# Mutating a minibinder against a Rhizobium winged helix DNA-binding protein

The target is a winged helix DNA-binding protein from Rhizobium.

Target sequence: MTAGHLEPPVGSEGRALLRRIRIFANEYPVAQEVSLRSVHDMAARGFIQRHGKGRSLLRLTAKGEMHLDGIMRCE

Starting binder: SSEEKKLKKQVKALKKLKKEIKNQGPRYLARVKRVKKSGYSKEEQKKRIKEMKKSHKEDKEVDKAAFKIHLDALKKAAEENGFDAEKYVKEVNQ

Predicted structure:
């Protein structure tokens, strides 16, 4: 049974968000994100978390960094 | 100042995002070339290229929308803190 070992694919918007968070050096303003769905999805998957004053910024978690590294290798 | 340091970080991030958006086209074309040189069947190549094209267009649109929103936020933050917004916008565009 392999279904329990596979995460659902990350959509294009989710991947782009992770890339942008890295571009913003883990100081990505939540208030300016175009897709709240992507924020919720990436947070639910454990790829991002809020930080900073008032929990206003997004950062990549270690899991998020590893996932993004895998995506960048396949480009 | 602390406020100006924050603005300069935003400028740096926006310049990187602008460069990322600019580089998406060439990277997409390079990926297409790799698929065409792969051992995949012609049918499989066609399927993969179609999916890559859709993803490329979606990524570009999302990043362009994000760039516009973040640039507007930079202008607003500069004005709110007494800085010349046009100076920072010009820096982003360089």
């Amino acid at each position: 049974m392999t279904a329990g070992h596979l995460e659902p694919p990350v959509g294009s918007e989710g991947r782009a968000l992770l890339r942008r968070i890295r571009i913003f050096a883990n100081e990505y303003p939540v208030a300016q994100e175009v897709s709240l769905r992507s924020v919720h999805d990436m947070a639910a998957r454990g790829f991002i978390q809020r930080h900073g004053k008032g929990r206003s910024l997004l950062r990549l978690t270690a899991k998020g960094e590893m996932h993004l590294d895998g995506i960048m290798r396949c480009e | 100042s602390s406020e100006e340091k924050k603005l300069k970080k935003q400028v740096k991030a926006l310049k990187k995002l602008k460069k990322e958006i600019k580089n998406q086209g060439p990277r997409y074309l390079a990926r297409v070339k790799r698929v065409k040189k792969s051992g995949y069947s012609k049918e499989e190549q066609k399927k993969r290229i179609k999916e890559m094209k859709k993803s490329h267009k979606e990524d570009k649109e999302v990043d362009k929308a994000a760039f516009k929103i973040h640039l507007d936020a930079l202008k607003k933050a500069a004005e709110e803190n007494g800085f010349d917004a046009e100076k920072y916008v010009k820096e982003v565009n360089q």

All structures and binding outcomes here are computer predictions, not measurements.

## R34->H

Problem: The starting binder is the first reference, the best design so far. What does R34->H in its first helix do?

Solution: Computed binding is about the same, so the reference stays. The arginine hydrogen-bonds to the backbone of target E75, while histidine makes no lasting contact. That bond appears dispensable.

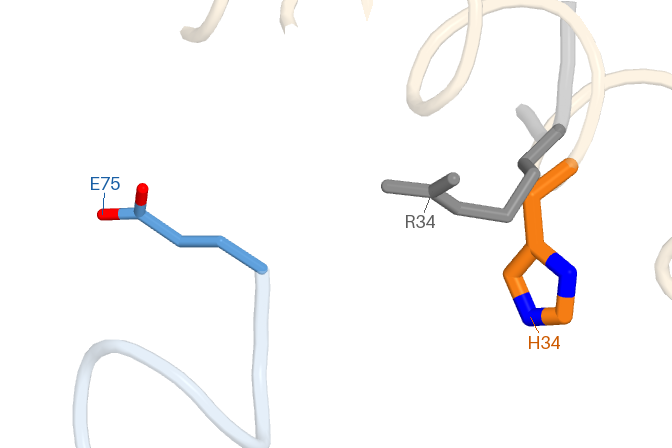
R34->H beside target E75, with the old side chain gray, the new one orange and target residues blue. These views use one predicted model apiece and draw its polar contacts as dashes; a bond that most other predictions lack is treated as absent in the text.

## D59->L and D63->N

Problem: How does the binder fare with D59->L and D63->N together in its second helix?

Solution: Predicted affinity rises, and this variant becomes the reference. Leucine gives up the aspartate's hydrogen bond to target S12 and salt bridge to target R19 for nonpolar contact with target A16. Asparagine turns the salt bridge with target R20 into a hydrogen bond. Covering A16 may outweigh the lost charge pairs, but neither mutation is tested alone.

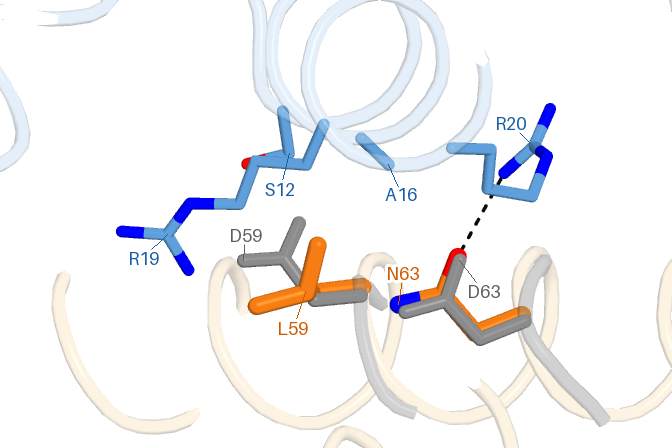
D59->L and D63->N with target S12, A16, R19 and R20.

## A66->Y

Problem: What follows from A66->Y in the binder's second helix?

Solution: The modelled interaction gets stronger, and tyrosine is carried forward. Alanine touches only target R20. Tyrosine also lies against target E33 and V34, hydrogen-bonding to E33 and the backbone of V34. Reaching this loop probably more than repays losses elsewhere, including binder N63's bond to R20.

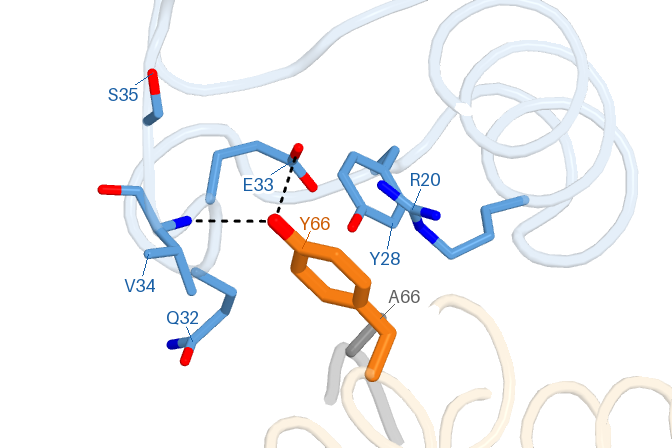
A66->Y among target residues including R20, E33 and V34.

## Q10->L

Problem: Does Q10->L in the binder's first helix matter?

Solution: The mutation is predicted to stabilize the complex and joins the reference. Glutamine has no persistent partner, whereas leucine rests against target F24, plausibly shielding more of that hydrophobic ring from water.

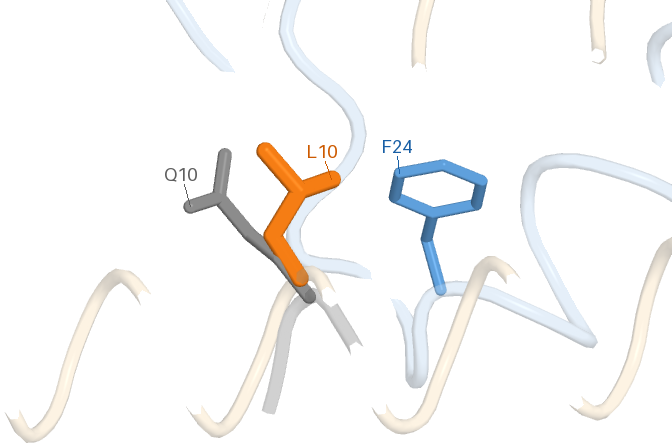
Q10->L beside target F24.

## K9->R

Problem: What about K9->R, one position earlier in the binder?

Solution: Predicted affinity holds level, and lysine stays. Neither side chain engages the target steadily, and the swap preserves the charge.

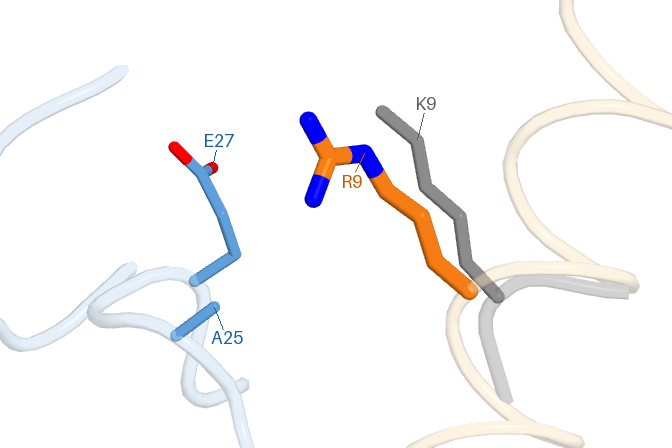
K9->R with target A25 and E27.

## E20->L

Problem: How does E20->L in the binder's first helix compare?

Solution: It roughly matches the reference in silico and is not kept. Glutamate forms a salt bridge with target R19 and touches target I23, while leucine simply leans on R19. New contacts, from binder A13 to target I23 and binder L59 to target S12, may offset the lost bridge.

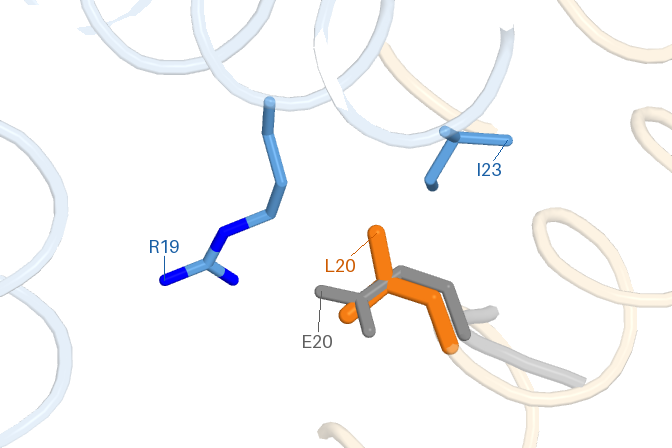
E20->L with target R19 and I23.

## E20->K and R34->I

Problem: What happens when the binder takes both E20->K and R34->I?

Solution: Computed binding goes down sharply, and neither is kept. The model cannot place this binder reliably, so its contacts are unknown. Lysine would bring positive charge to target R19, where glutamate forms a salt bridge, and isoleucine cannot make arginine's bond to the target E75 backbone. Since histidine is tolerated at 34, repulsion is the likelier cause, though unproven.

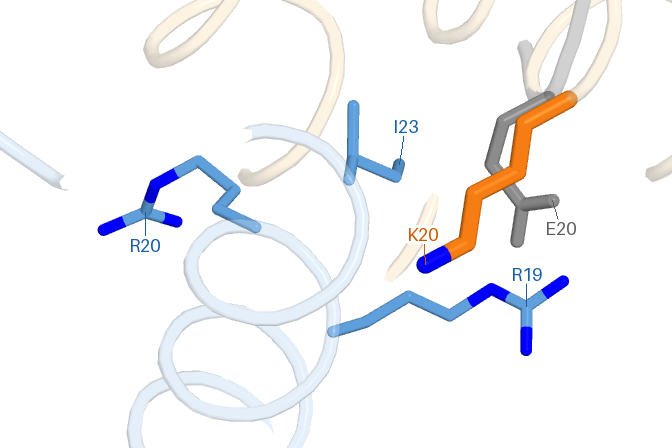
E20->K laid onto the reference's pose, with target R19, R20 and I23.

## H70->L

Problem: What is the effect of H70->L in the binder's second helix?

Solution: The modelled interaction gets much weaker, so histidine stays. It nestles among target F24, Y28, P29 and Q32 and hydrogen-bonds to Y28. Leucine retains only F24 and Q32, suggesting that this site needs a flat, polar ring more than plain hydrophobic bulk.

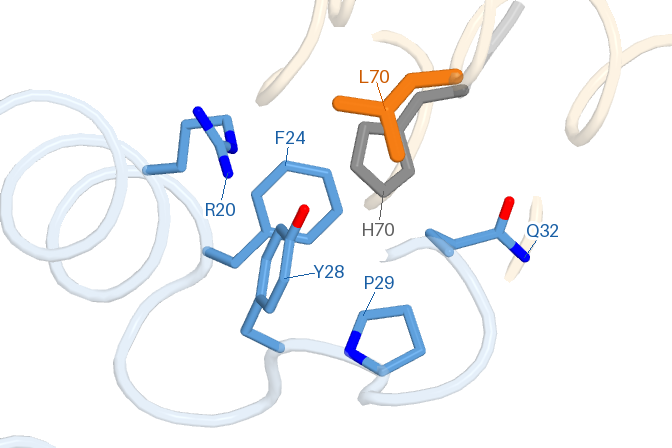
H70->L with target R20, F24, Y28, P29 and Q32.

## R27->K

Problem: Does R27->K in the binder's first helix alter the prediction?

Solution: Computed binding hardly moves, and arginine remains. Both residues put positive charge near target R19. Lysine adds a salt bridge to target E75, but binder V62 loses touch with target A16, so the changes may cancel.

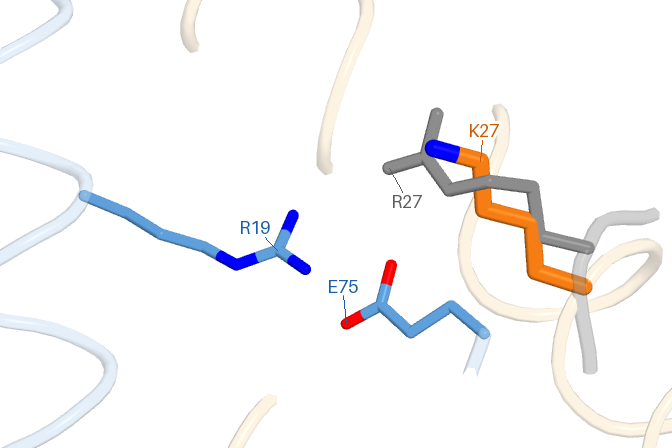
R27->K with target R19 and E75.

## L59->M and Y66->F

Problem: How do L59->M and Y66->F together affect the binder?

Solution: The pair is predicted to destabilize the complex greatly and is dropped. No trustworthy binding position emerges. Phenylalanine lacks the hydroxyl that presumably bonds to target E33 and V34, and methionine puts a more flexible chain where leucine meets target A16. Either or both could be responsible.

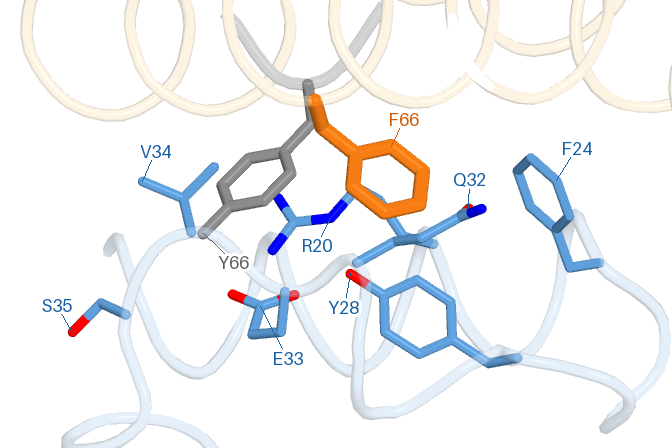
The Y66->F mutation among target residues including R20, E33 and V34.

## R34->E

Problem: What does reversing a binder charge with R34->E do?

Solution: Predicted affinity is essentially unchanged, and the reference stands. The bond to the target E75 backbone disappears and glutamate finds no stable partner, though binder R27 now touches E75. As with histidine, the position seems to contribute little.

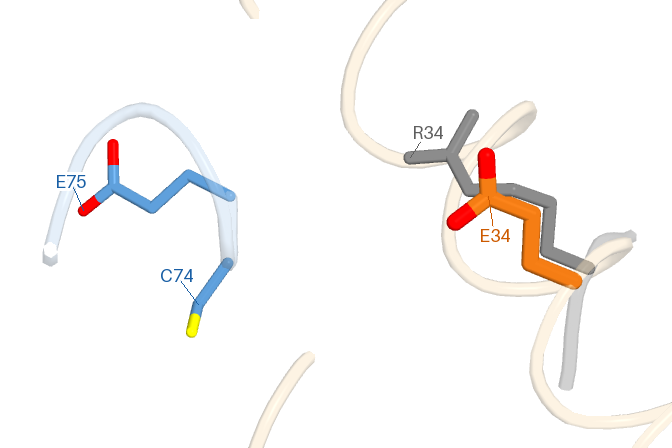
R34->E with target C74 and E75.

## Y66->M

Problem: How does the binder respond to Y66->M?

Solution: It underperforms in silico by a wide margin, so tyrosine stays. Methionine touches target R20, Q32 and E33 but loses V34 and tyrosine's hydrogen bonds. Binder L10 also parts from target F24. A flexible, nonpolar chain apparently cannot anchor this loop as tyrosine does.

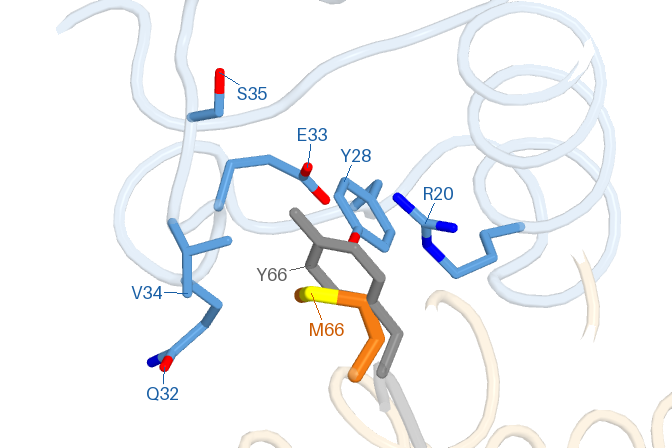
Y66->M with target R20, Q32, E33, V34 and their neighbours.

## Y66->V

Problem: And Y66->V at the same binder position?

Solution: Predicted affinity falls steeply, and valine is discarded. It keeps contact with target R20 and V34, but misses E33 and has no side-chain group for hydrogen bonding. Binder L10 again leaves target F24, hinting that position 66 helps seat the other helix too.

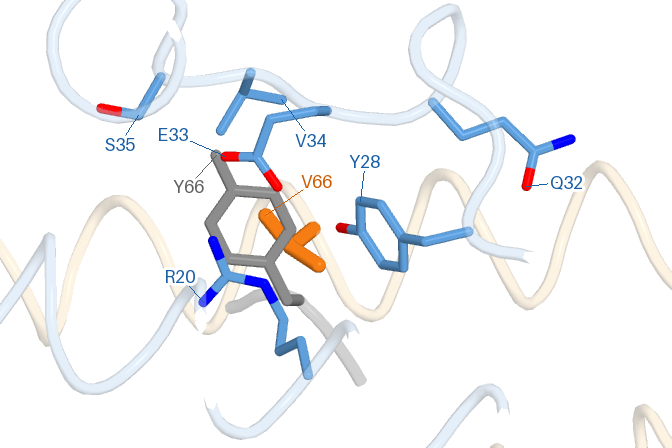
Y66->V among target residues including R20, E33 and V34.

## K9->A

Problem: What comes of shortening a binder side chain with K9->A?

Solution: The modelled interaction is about as strong as before, and the mutation is not adopted. Neither residue has a regular target partner. Together with the arginine variant, this suggests that length and charge matter little here.

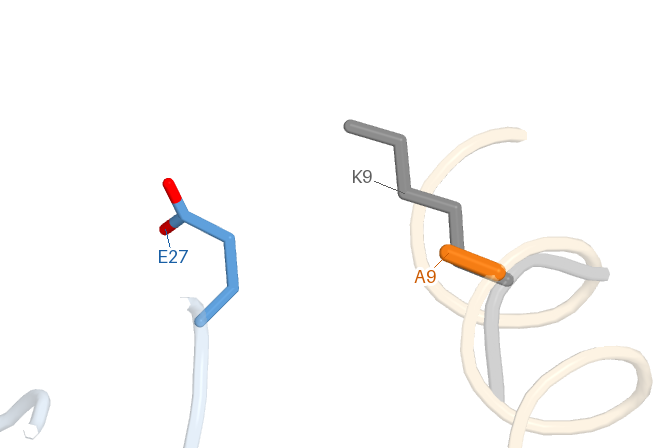
K9->A with target E27.

## R31->Y

Problem: How does R31->Y in the binder's first helix fare?

Solution: It performs on a par with the reference in silico, and arginine is retained. Arginine lies against target E75, whereas tyrosine only grazes target C74 and E75. This end of the target chain seems to offer little grip.

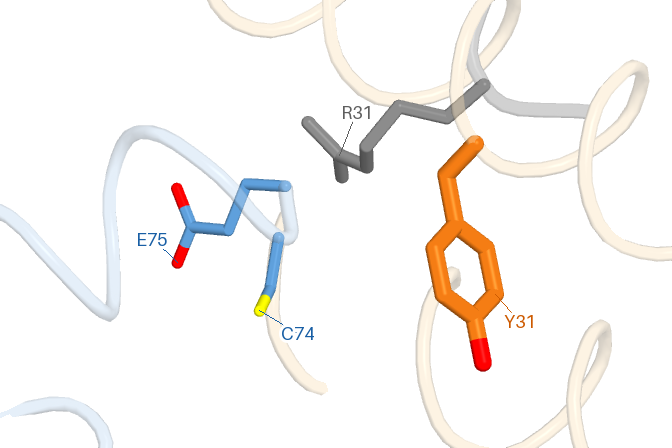
R31->Y with target C74 and E75.

## E58->Y

Problem: What does E58->Y in the binder's second helix change?

Solution: Computed binding stays roughly level, so glutamate remains. Tyrosine trades a hydrogen bond to target S12 for contact with target L6, P8, P9, S12 and E13. Meanwhile binder R34, S55 and V62 lose their links to target E75, R15 and A16, respectively, which may cancel the benefit of the broader contact.

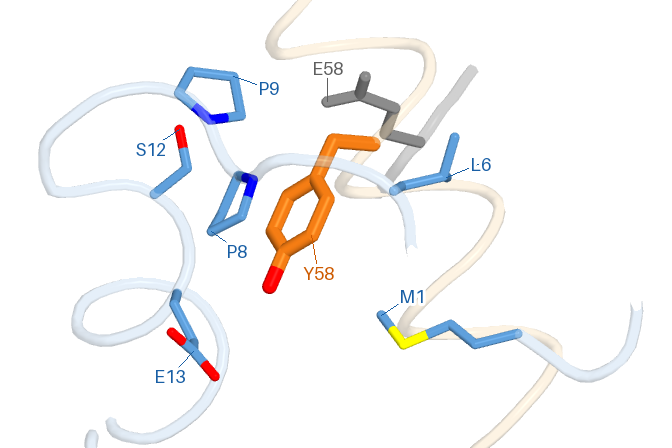
E58->Y with target M1, L6, P8, P9, S12 and E13.

## Y66->W

Problem: What results from Y66->W in the binder?

Solution: Computed binding goes down a long way, and tyrosine is retained. With no dependable placement of the binder, there are no new contacts to explain it. Tryptophan may be too bulky, or unable to reproduce tyrosine's hydrogen bonds to target E33 and V34.

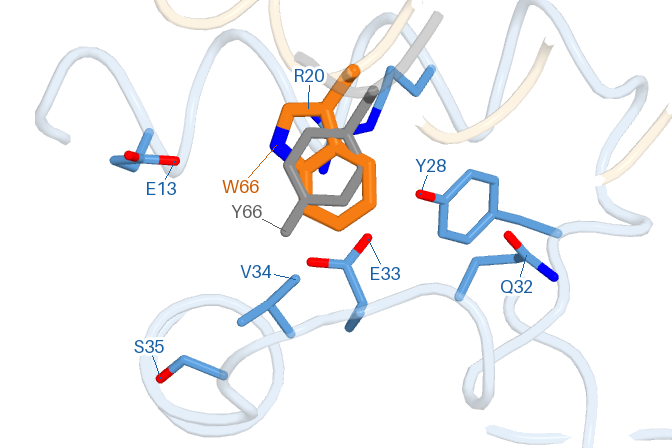
Y66->W among target residues including R20, E33 and V34.

## The resulting design

The best design carries Q10->L, D59->L, D63->N and A66->Y. It far outperforms the starting binder in silico, and its interface is predicted with confidence.

Final binder: SSEEKKLKKLVKALKKLKKEIKNQGPRYLARVKRVKKSGYSKEEQKKRIKEMKKSHKELKEVNKAYFKIHLDALKKAAEENGFDAEKYVKEVNQ

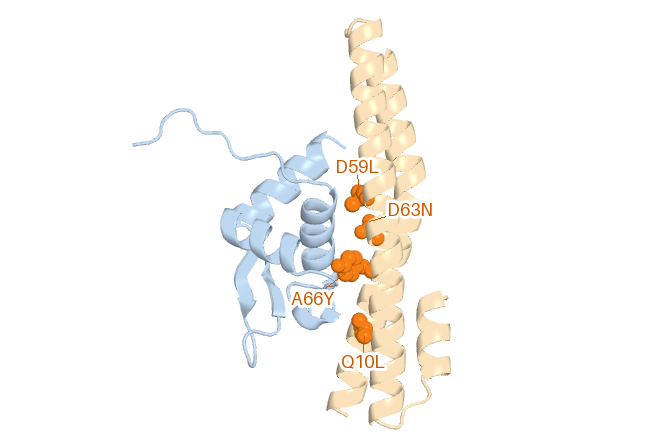
The final complex, with the target pale blue, the binder pale orange and side chains that differ from the start as orange spheres.

## What this target wants

The predictions favor polar rings on the binder's second helix: tyrosine at 66, against target R20 and hydrogen-bonded to E33 and V34, and histidine at 70, among target F24, Y28, P29 and Q32. They also favor hydrophobic cover, with binder L10 joining A13 on target F24, and binder L59 joining V62 on target A16. L59 is supported only in combination with N63.

Binder positions 9, 27, 31, 34 and 58 accept the single mutations tried without predicted gain, and position 20 takes glutamate or leucine. The predictions argue against methionine, valine or tryptophan at 66 and leucine at 70. Lysine at 20, beside target R19, and phenylalanine at 66 are also suspect, although each is seen only alongside another mutation.